The target is a zinc/iron-chelating domain-containing protein from a Saprospirales bacterium.

Target sequence: MKEIVDSWKNHAKEEYDENLTFLKSLKGNRLVDESAASLDNTVFDKVDCLKCANCCKTTPAIVSRPDVKRIAKHLGVPTKTFIKKFLIEDYDGSLMINGVPCTFLNKDNTCQIYEVRPVACREYPHTAQFGFHRRSRMNAQNTLVCPAAYEIVKRLMSIHPIKK

Starting nanobody binder, numbered sequentially along the chain: EVQLVESGGGLVQAGGSLRLSCAASGRTSSIYFMGWFRQAPGKERTFVARINWSVGSTYYADSVKGRFTISRDNAKNTVYLQMNSLKPEDTAIYYCAAYAGPSYRRLTEYWGQGTQVTVSS

Computed backbone of the complex, before any changes:
Amino acid sequence: MKEIVDSWKNHAKEEYDENLTFLKSLKGNRLVDESAASLDNTVFDKVDCLKCANCCKTTPAIVSRPDVKRIAKHLGVPTKTFIKKFLIEDYDGSLMINGVPCTFLNKDNTCQIYEVRPVACREYPHTAQFGFHRRSRMNAQNTLVCPAAYEIVKRLMSIHPIKK
Amino acid sequence: EVQLVESGGGLVQAGGSLRLSCAASGRTSSIYFMGWFRQAPGKERTFVARINWSVGSTYYADSVKGRFTISRDNAKNTVYLQMNSLKPEDTAIYYCAAYAGPSYRRLTEYWGQGTQVTVSS
């Protein structure tokens, strides 16, 4: 919903410790992964990434080697040229977008390479992926970046409350 | 569901111009952007141009910048590709694509049947 995008940052910051405590309580509960995946579908039908784009503005995405091949082909450039121009390589050979805001983020918040965007971008905030219940700190941190991640966590708290 | 029908392809001499049209029908209110791709014989389909449906901002492959212009007529649910200074290398089947869905994160690709453009020297 529009309201989710407009107001989430202050709530997410204020509620961070509560959300992290809740998310830690889910470790070992594999059934929560199914709830999170279902909520991912429901919430993202309502959250408009074109009005937000905060992850593209603030978080460099990991770009896998298969992503490099696919994206370079789409752009019509050699893979070495693509890596040199658009990516940074860290000490272990991992590749990521070479800065923020993402060089592929347009002024209208669309992605220049939407059709072939990195898997990390397609999956972010990783609320639909297997193992959600094990990623407590990452999930909590994502509530500070993504309003959909925040909303999913709040809805999980309603479904699976800790204490009463 | 979105249906796309391309038109305007044909045979043209190098240096000439063609204008492609793509009319969208069906659930067109869910379209986020539309664009053009092309596939030369024996090659993979590659990006040509895209237009943001609501805002009208445009993006082009480097190989066509300055020669091709994408535009839209929202009232007719139609996108156009004006192709000027055509080269033999532009010979391909040109496909219209639309990206539509309930949210930007979850767009579905819709494709037309394609229209042949042949540029002779």

All structures and binding effects described here are computed predictions rather than measurements.

## Round 1: E109L

The binder's E109, in CDR3, only grazes target E115. Does E109L affect binding? It doesn't appear to: predicted binding is about the same, and the starting design stays the running best. The leucine rests against E115, binder Y99 gains a hydrogen bond to that residue, and binder F33 shifts from target Y114 to T110. These adjustments seem to bring no net benefit.

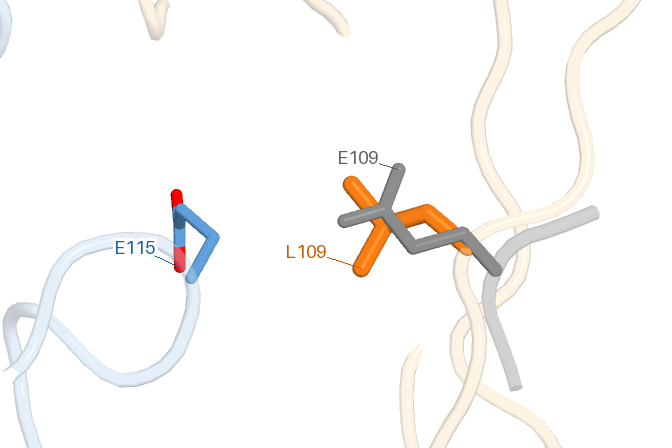
E109L beside target E115, with the old side chain gray, the new one orange and target residues blue. Each close-up shows one of several predicted models, with close polar atoms joined by dashes; some don't hold up in repeat predictions, and the text doesn't count them.

## Round 2: P102V and Y104W

In CDR3, P102 brushes target D45, while Y104 lies against target L50, T110 and Y114 and hydrogen-bonds to the backbone of C111. How does a design with P102V and Y104W compare with the running best? It probably underperforms by a wide margin, and no reliable bound structure emerges. Tryptophan may be too bulky, or the loop may need proline's rigidity; the pair cannot separate these explanations.

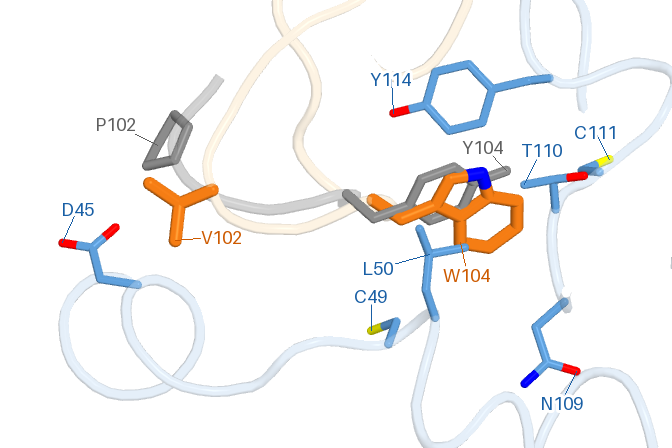
P102V and Y104W near target D45, L50, T110, C111 and Y114.

## Round 3: L107R

CDR3 residue L107 leans on target Y114 and hydrogen-bonds to it through its own backbone. Does L107R make the association less stable? Yes, much less in the prediction, which cannot place the binder with confidence. A long, charged side chain may fit poorly where a compact hydrophobic one meets the aromatic ring.

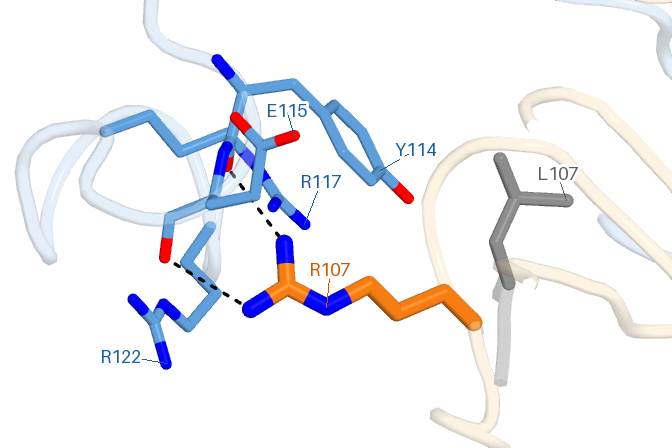
L107R near target Y114, E115, R117 and R122.

## Round 4: Y104T

Binder Y104 spans target L50, T110 and Y114 and bonds to the backbone of C111. Does Y104T on its own affect binding? It seems to: predicted binding weakens sharply, and the arrangement of the complex becomes uncertain. Threonine keeps a hydroxyl but is probably too short to fill the space or reach C111.

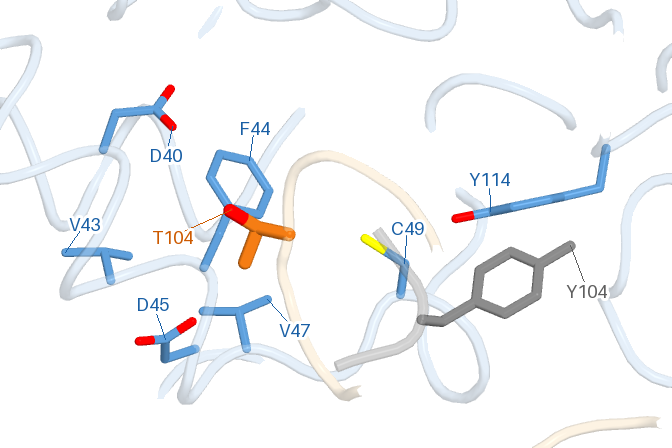
Y104T laid onto the earlier design's pose, near target F44, C49 and Y114.

## Round 5: Y104L

The same tyrosine offers target L50 and Y114 a broad nonpolar surface. How does Y104L compare with the running best? It probably does far worse, with no dependable binding mode. Hydrophobicity alone seems insufficient, as leucine has neither the flat ring nor the hydroxyl.

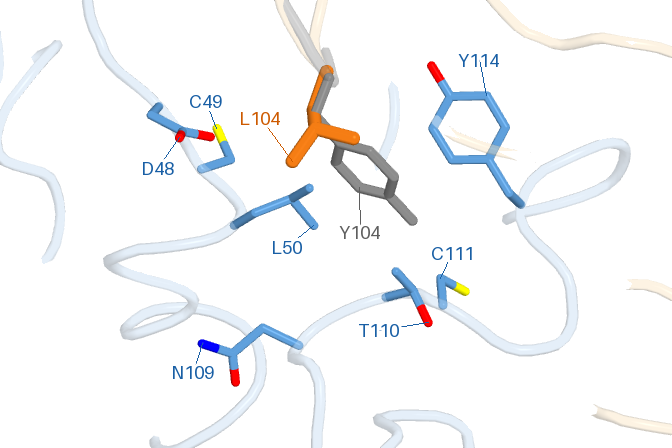
Y104L laid onto the earlier design's pose, near target L50, T110, C111 and Y114.

## Round 6: Y104M and R106V

Close to Y104 and its site by target Y114, binder R106 forms a salt bridge with target D40 and hydrogen-bonds to D40 and N41. Do Y104M and R106V make the association less stable? Yes, the predicted loss is large, and the complex has no well-defined structure. Both mutations remove hydrogen-bonding groups, so either could be responsible.

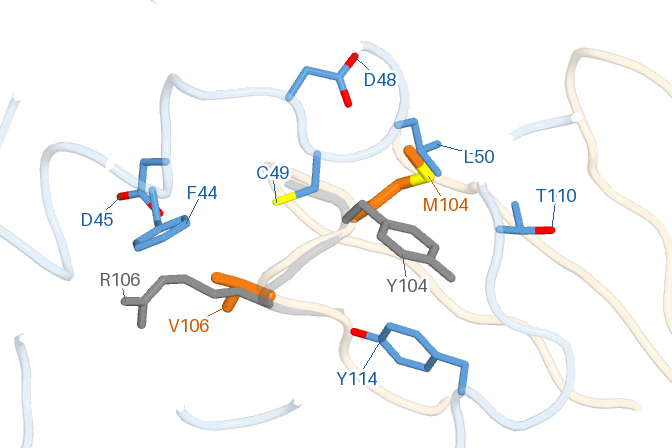
Y104M and R106V laid onto the earlier design's pose, near target F44, D45, L50 and Y114.

## Round 7: V55G

V55, in CDR2, makes no lasting contact with the target. Does V55G affect binding? It seems to: predicted binding improves, and this design becomes the running best. Glycine makes no steady contact either, but binder N52 now hydrogen-bonds to target T110, binder Y59 meets target Q112, and binder F33 meets target E115. Glycine's backbone freedom may let the loop settle more favorably.

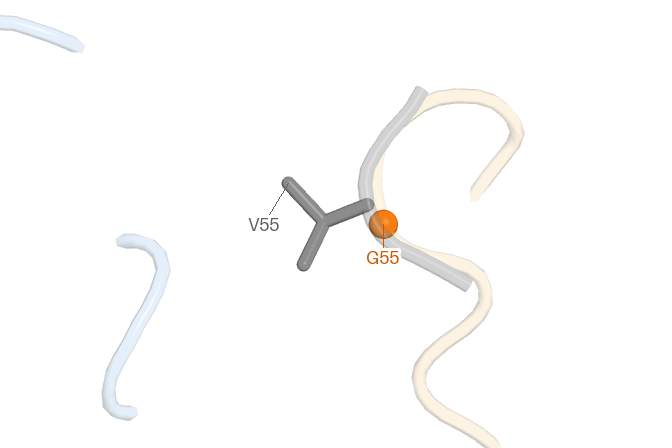
V55G, with no target residue close enough to be drawn.

## Round 8: R105L

CDR3 residue R105 forms a salt bridge with target D40, lies against F44 and hydrogen-bonds to the backbone of E123 and Y124. Its own backbone bonds to target Y114 and R117. How does R105L compare with the running best? It probably underperforms. Leucine nestles against target F44 and C49, but the polar links disappear, and binder R106 loses its hold on target N41. Some new packing elsewhere apparently cannot replace that network.

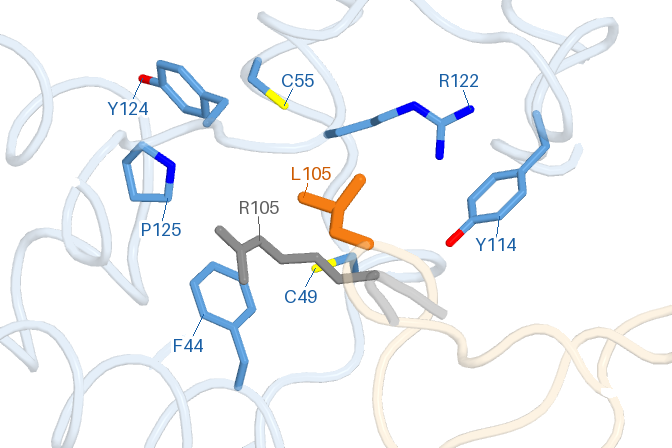
R105L near target F44, C49, Y114 and Y124.

## Round 9: R50A and S57T

In CDR2, R50 forms a salt bridge with target E115 and hydrogen-bonds to the backbone of C111 and Q112, while S57 skims target D108. Do R50A and S57T make the association less stable? Yes, it is predicted to be far less stable. Alanine has no steady target contact, threonine still only skims D108, and binder F33 leaves target E115. Losing arginine's bonds is the likelier cause, though neither mutation is tested alone.

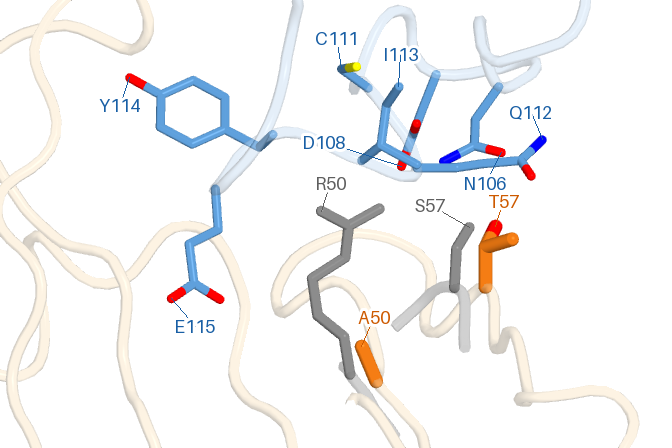
R50A and S57T near target D108, C111, Q112 and E115.

## Round 10: Y59K and L107K

Binder Y59, by CDR2, hydrogen-bonds to target N106 and rests on N106 and Q112, while binder L107 sits against target Y114. Do Y59K and L107K affect binding? They seem to: predicted binding weakens greatly, leaving no trustworthy structure. The result with L107R suggests that lysine at 107 could be enough, but Y59K may contribute.

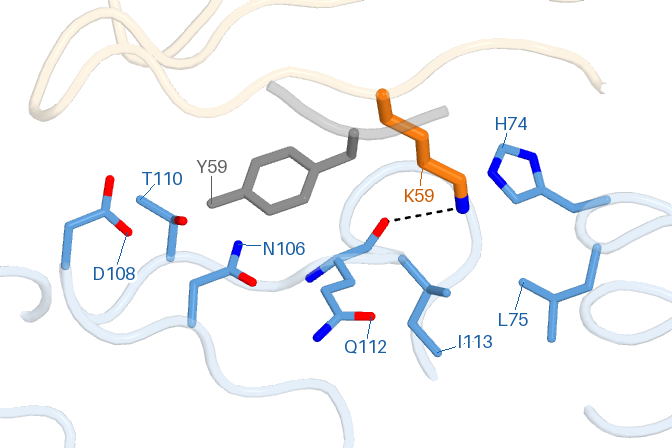
Y59K near target N106, T110 and Q112.

## Round 11: F33D and R105V

F33, in CDR1, covers target Y114 and E115, and binder R105 links target D40 to the backbone around Y124. How does a design with F33D and R105V compare with the running best? It probably falls far short, and its placement on the target is unclear. Aspartate could repel target E115, and valine cannot reproduce arginine's polar bonds. Their separate effects are unknown.

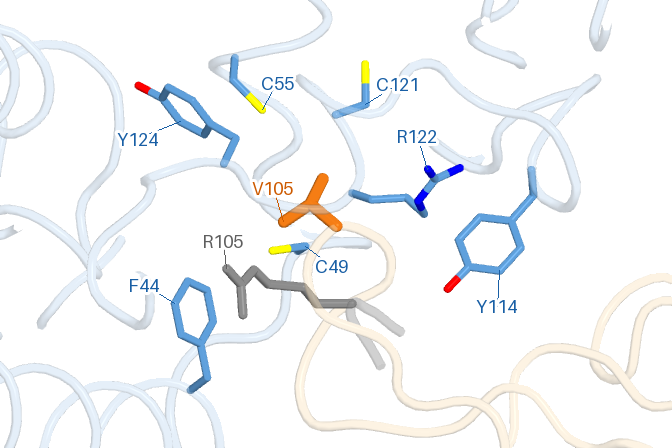
R105V near target F44, C49, Y114 and Y124.

## Round 12: R50K

Binder R50 pairs with target E115 and bonds to the backbone of C111 and Q112. Does R50K make the association less stable? No, it is predicted to become more stable, and the mutation joins V55G in the running best. Lysine keeps these interactions and also lies against E115. Its slimmer tip may fit better while still supplying the positive charge that alanine lacks.

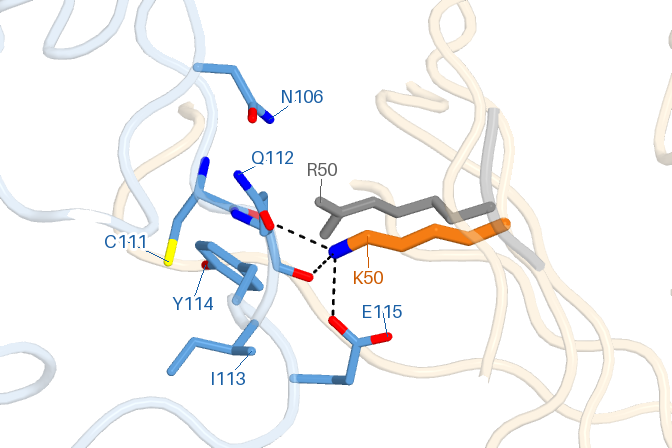
R50K near target C111, Q112 and E115.

## Round 13: Y32H and S57K

Y32, in CDR1, rests on target L50, and binder S57 lies just within reach of target D108. Do Y32H and S57K affect binding? They seem to: predicted binding improves, and both enter the running best. Histidine only grazes L50, and lysine only grazes target N106. Binder K50 also loses its bond to target C111, and binder Y59 its packing against N106. The contacts do not explain the gain, and neither mutation can be credited alone.

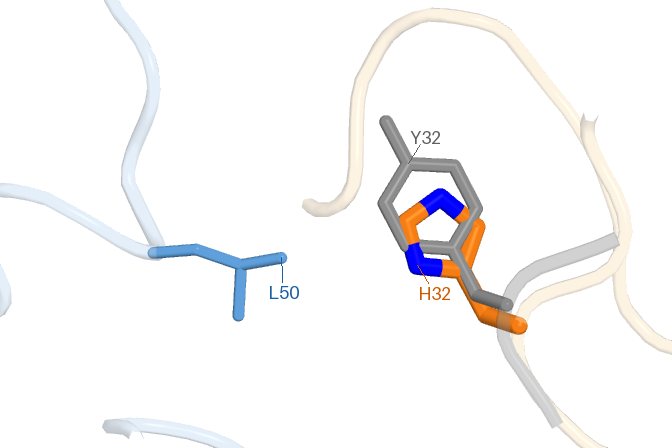
Y32H beside target L50.

## Round 14: K57R and R106V

Binder K57 has only slight contact with target N106, while binder R106 now hydrogen-bonds to target N41 and forms a salt bridge with D45. How does a design with K57R and R106V compare with the running best? It probably does much worse, with no convincing bound arrangement. Losing R106's polar bonds is a plausible cause, although R106V appears here, as in round 6, alongside another mutation.

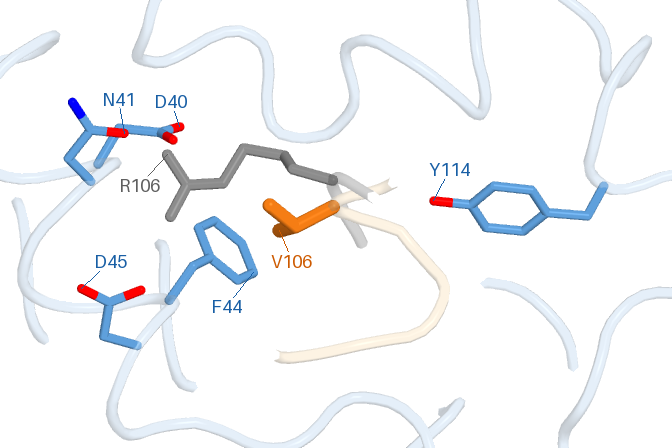
R106V laid onto the earlier design's pose, near target D40, N41 and D45.

## Round 15: Y59I

Binder Y59 hydrogen-bonds to target N106 and leans on Q112. Does Y59I make the association less stable? No, predicted stability is about the same, and the running best keeps its tyrosine. Isoleucine preserves the contact with Q112, suggesting that the lost hydrogen bond is dispensable.

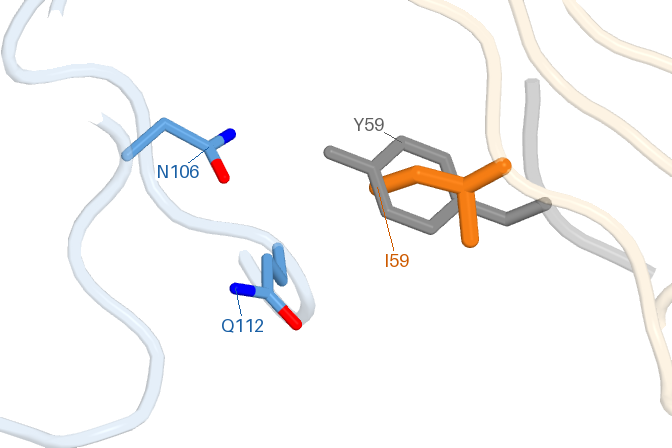
Y59I near target N106 and Q112.

## Round 16: L107M

Binder L107 meets target Y114 with both side chain and backbone. Does L107M affect binding? It seems to: predicted binding weakens markedly. Methionine keeps both interactions, so the contacts offer no explanation. Together with the arginine and lysine variants, this hints that leucine's compact, branched shape matters.

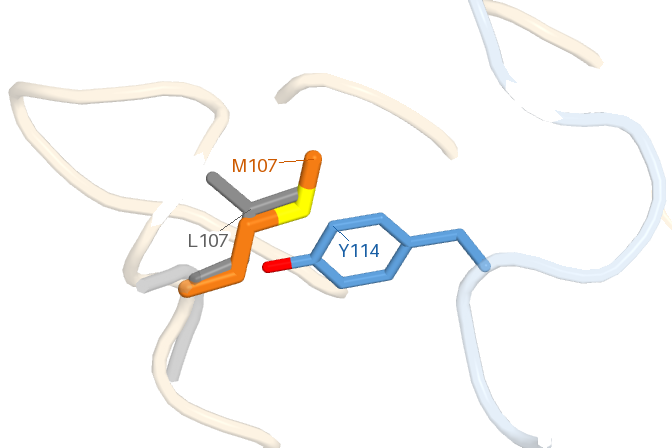
L107M beside target Y114.

## Round 17: Y104H

Binder Y104 still sits among target L50, T110 and Y114, bonded to the backbone of C111. How does Y104H compare with the running best? It probably fares far worse, and the binder's position is unresolved. Histidine is aromatic and can hydrogen-bond, but is shorter. Every replacement tried here is consistent with a need for tyrosine's particular ring size and hydroxyl reach.

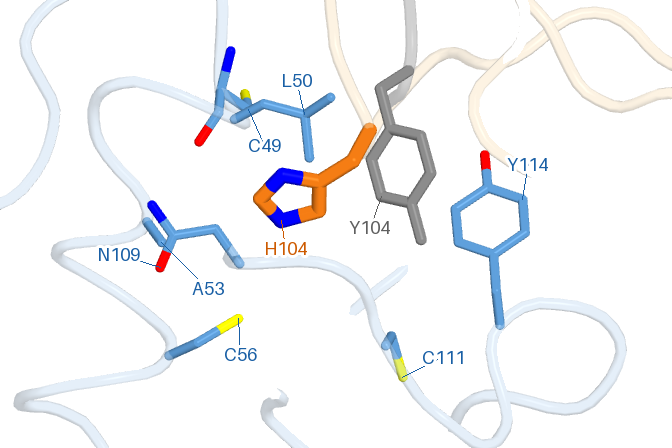
Y104H near target C49, L50, C111 and Y114.

## What this target wants from a binder

The best design carries Y32H, R50K, V55G and S57K. It is predicted to bind far better than the starting design, with a confidently modelled interface.

Final sequence: EVQLVESGGGLVQAGGSLRLSCAASGRTSSIHFMGWFRQAPGKERTFVAKINWSGGKTYYADSVKGRFTISRDNAKNTVYLQMNSLKPEDTAIYYCAAYAGPSYRRLTEYWGQGTQVTVSS

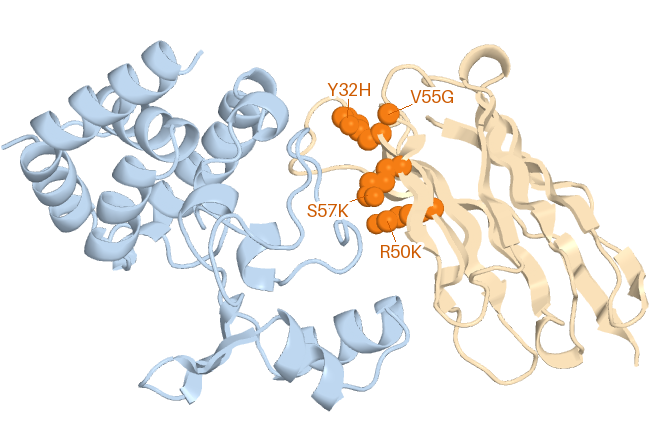
The whole final complex, with the target pale blue, the binder pale orange and side chains that differ from the start as orange spheres.

The predictions favor keeping the binder's CDR3 core intact. Tyrosine at 104 fits among target L50, T110 and Y114, and leucine at 107 rests against Y114. Arginine at 105 reaches target D40 and the backbone of E123 and Y124. Arginine at 106 engages target N41 and D45, though the evidence for it comes only from paired mutations.

Around that core, they favor a positive charge at binder position 50, preferably lysine, facing target E115, along with glycine at 55 and the pairing of H32 with K57. Binder F33 covers target Y114 and E115, and the untested framework residues E44 and F47 meet target K73 and H74. Binder position 59 tolerates isoleucine, and 109 tolerates leucine.

The changes to avoid, on these predictions, are replacing the binder's Y104 or L107, even with similar residues, and trading its positive side chains at 50, 105 or 106 for nonpolar ones.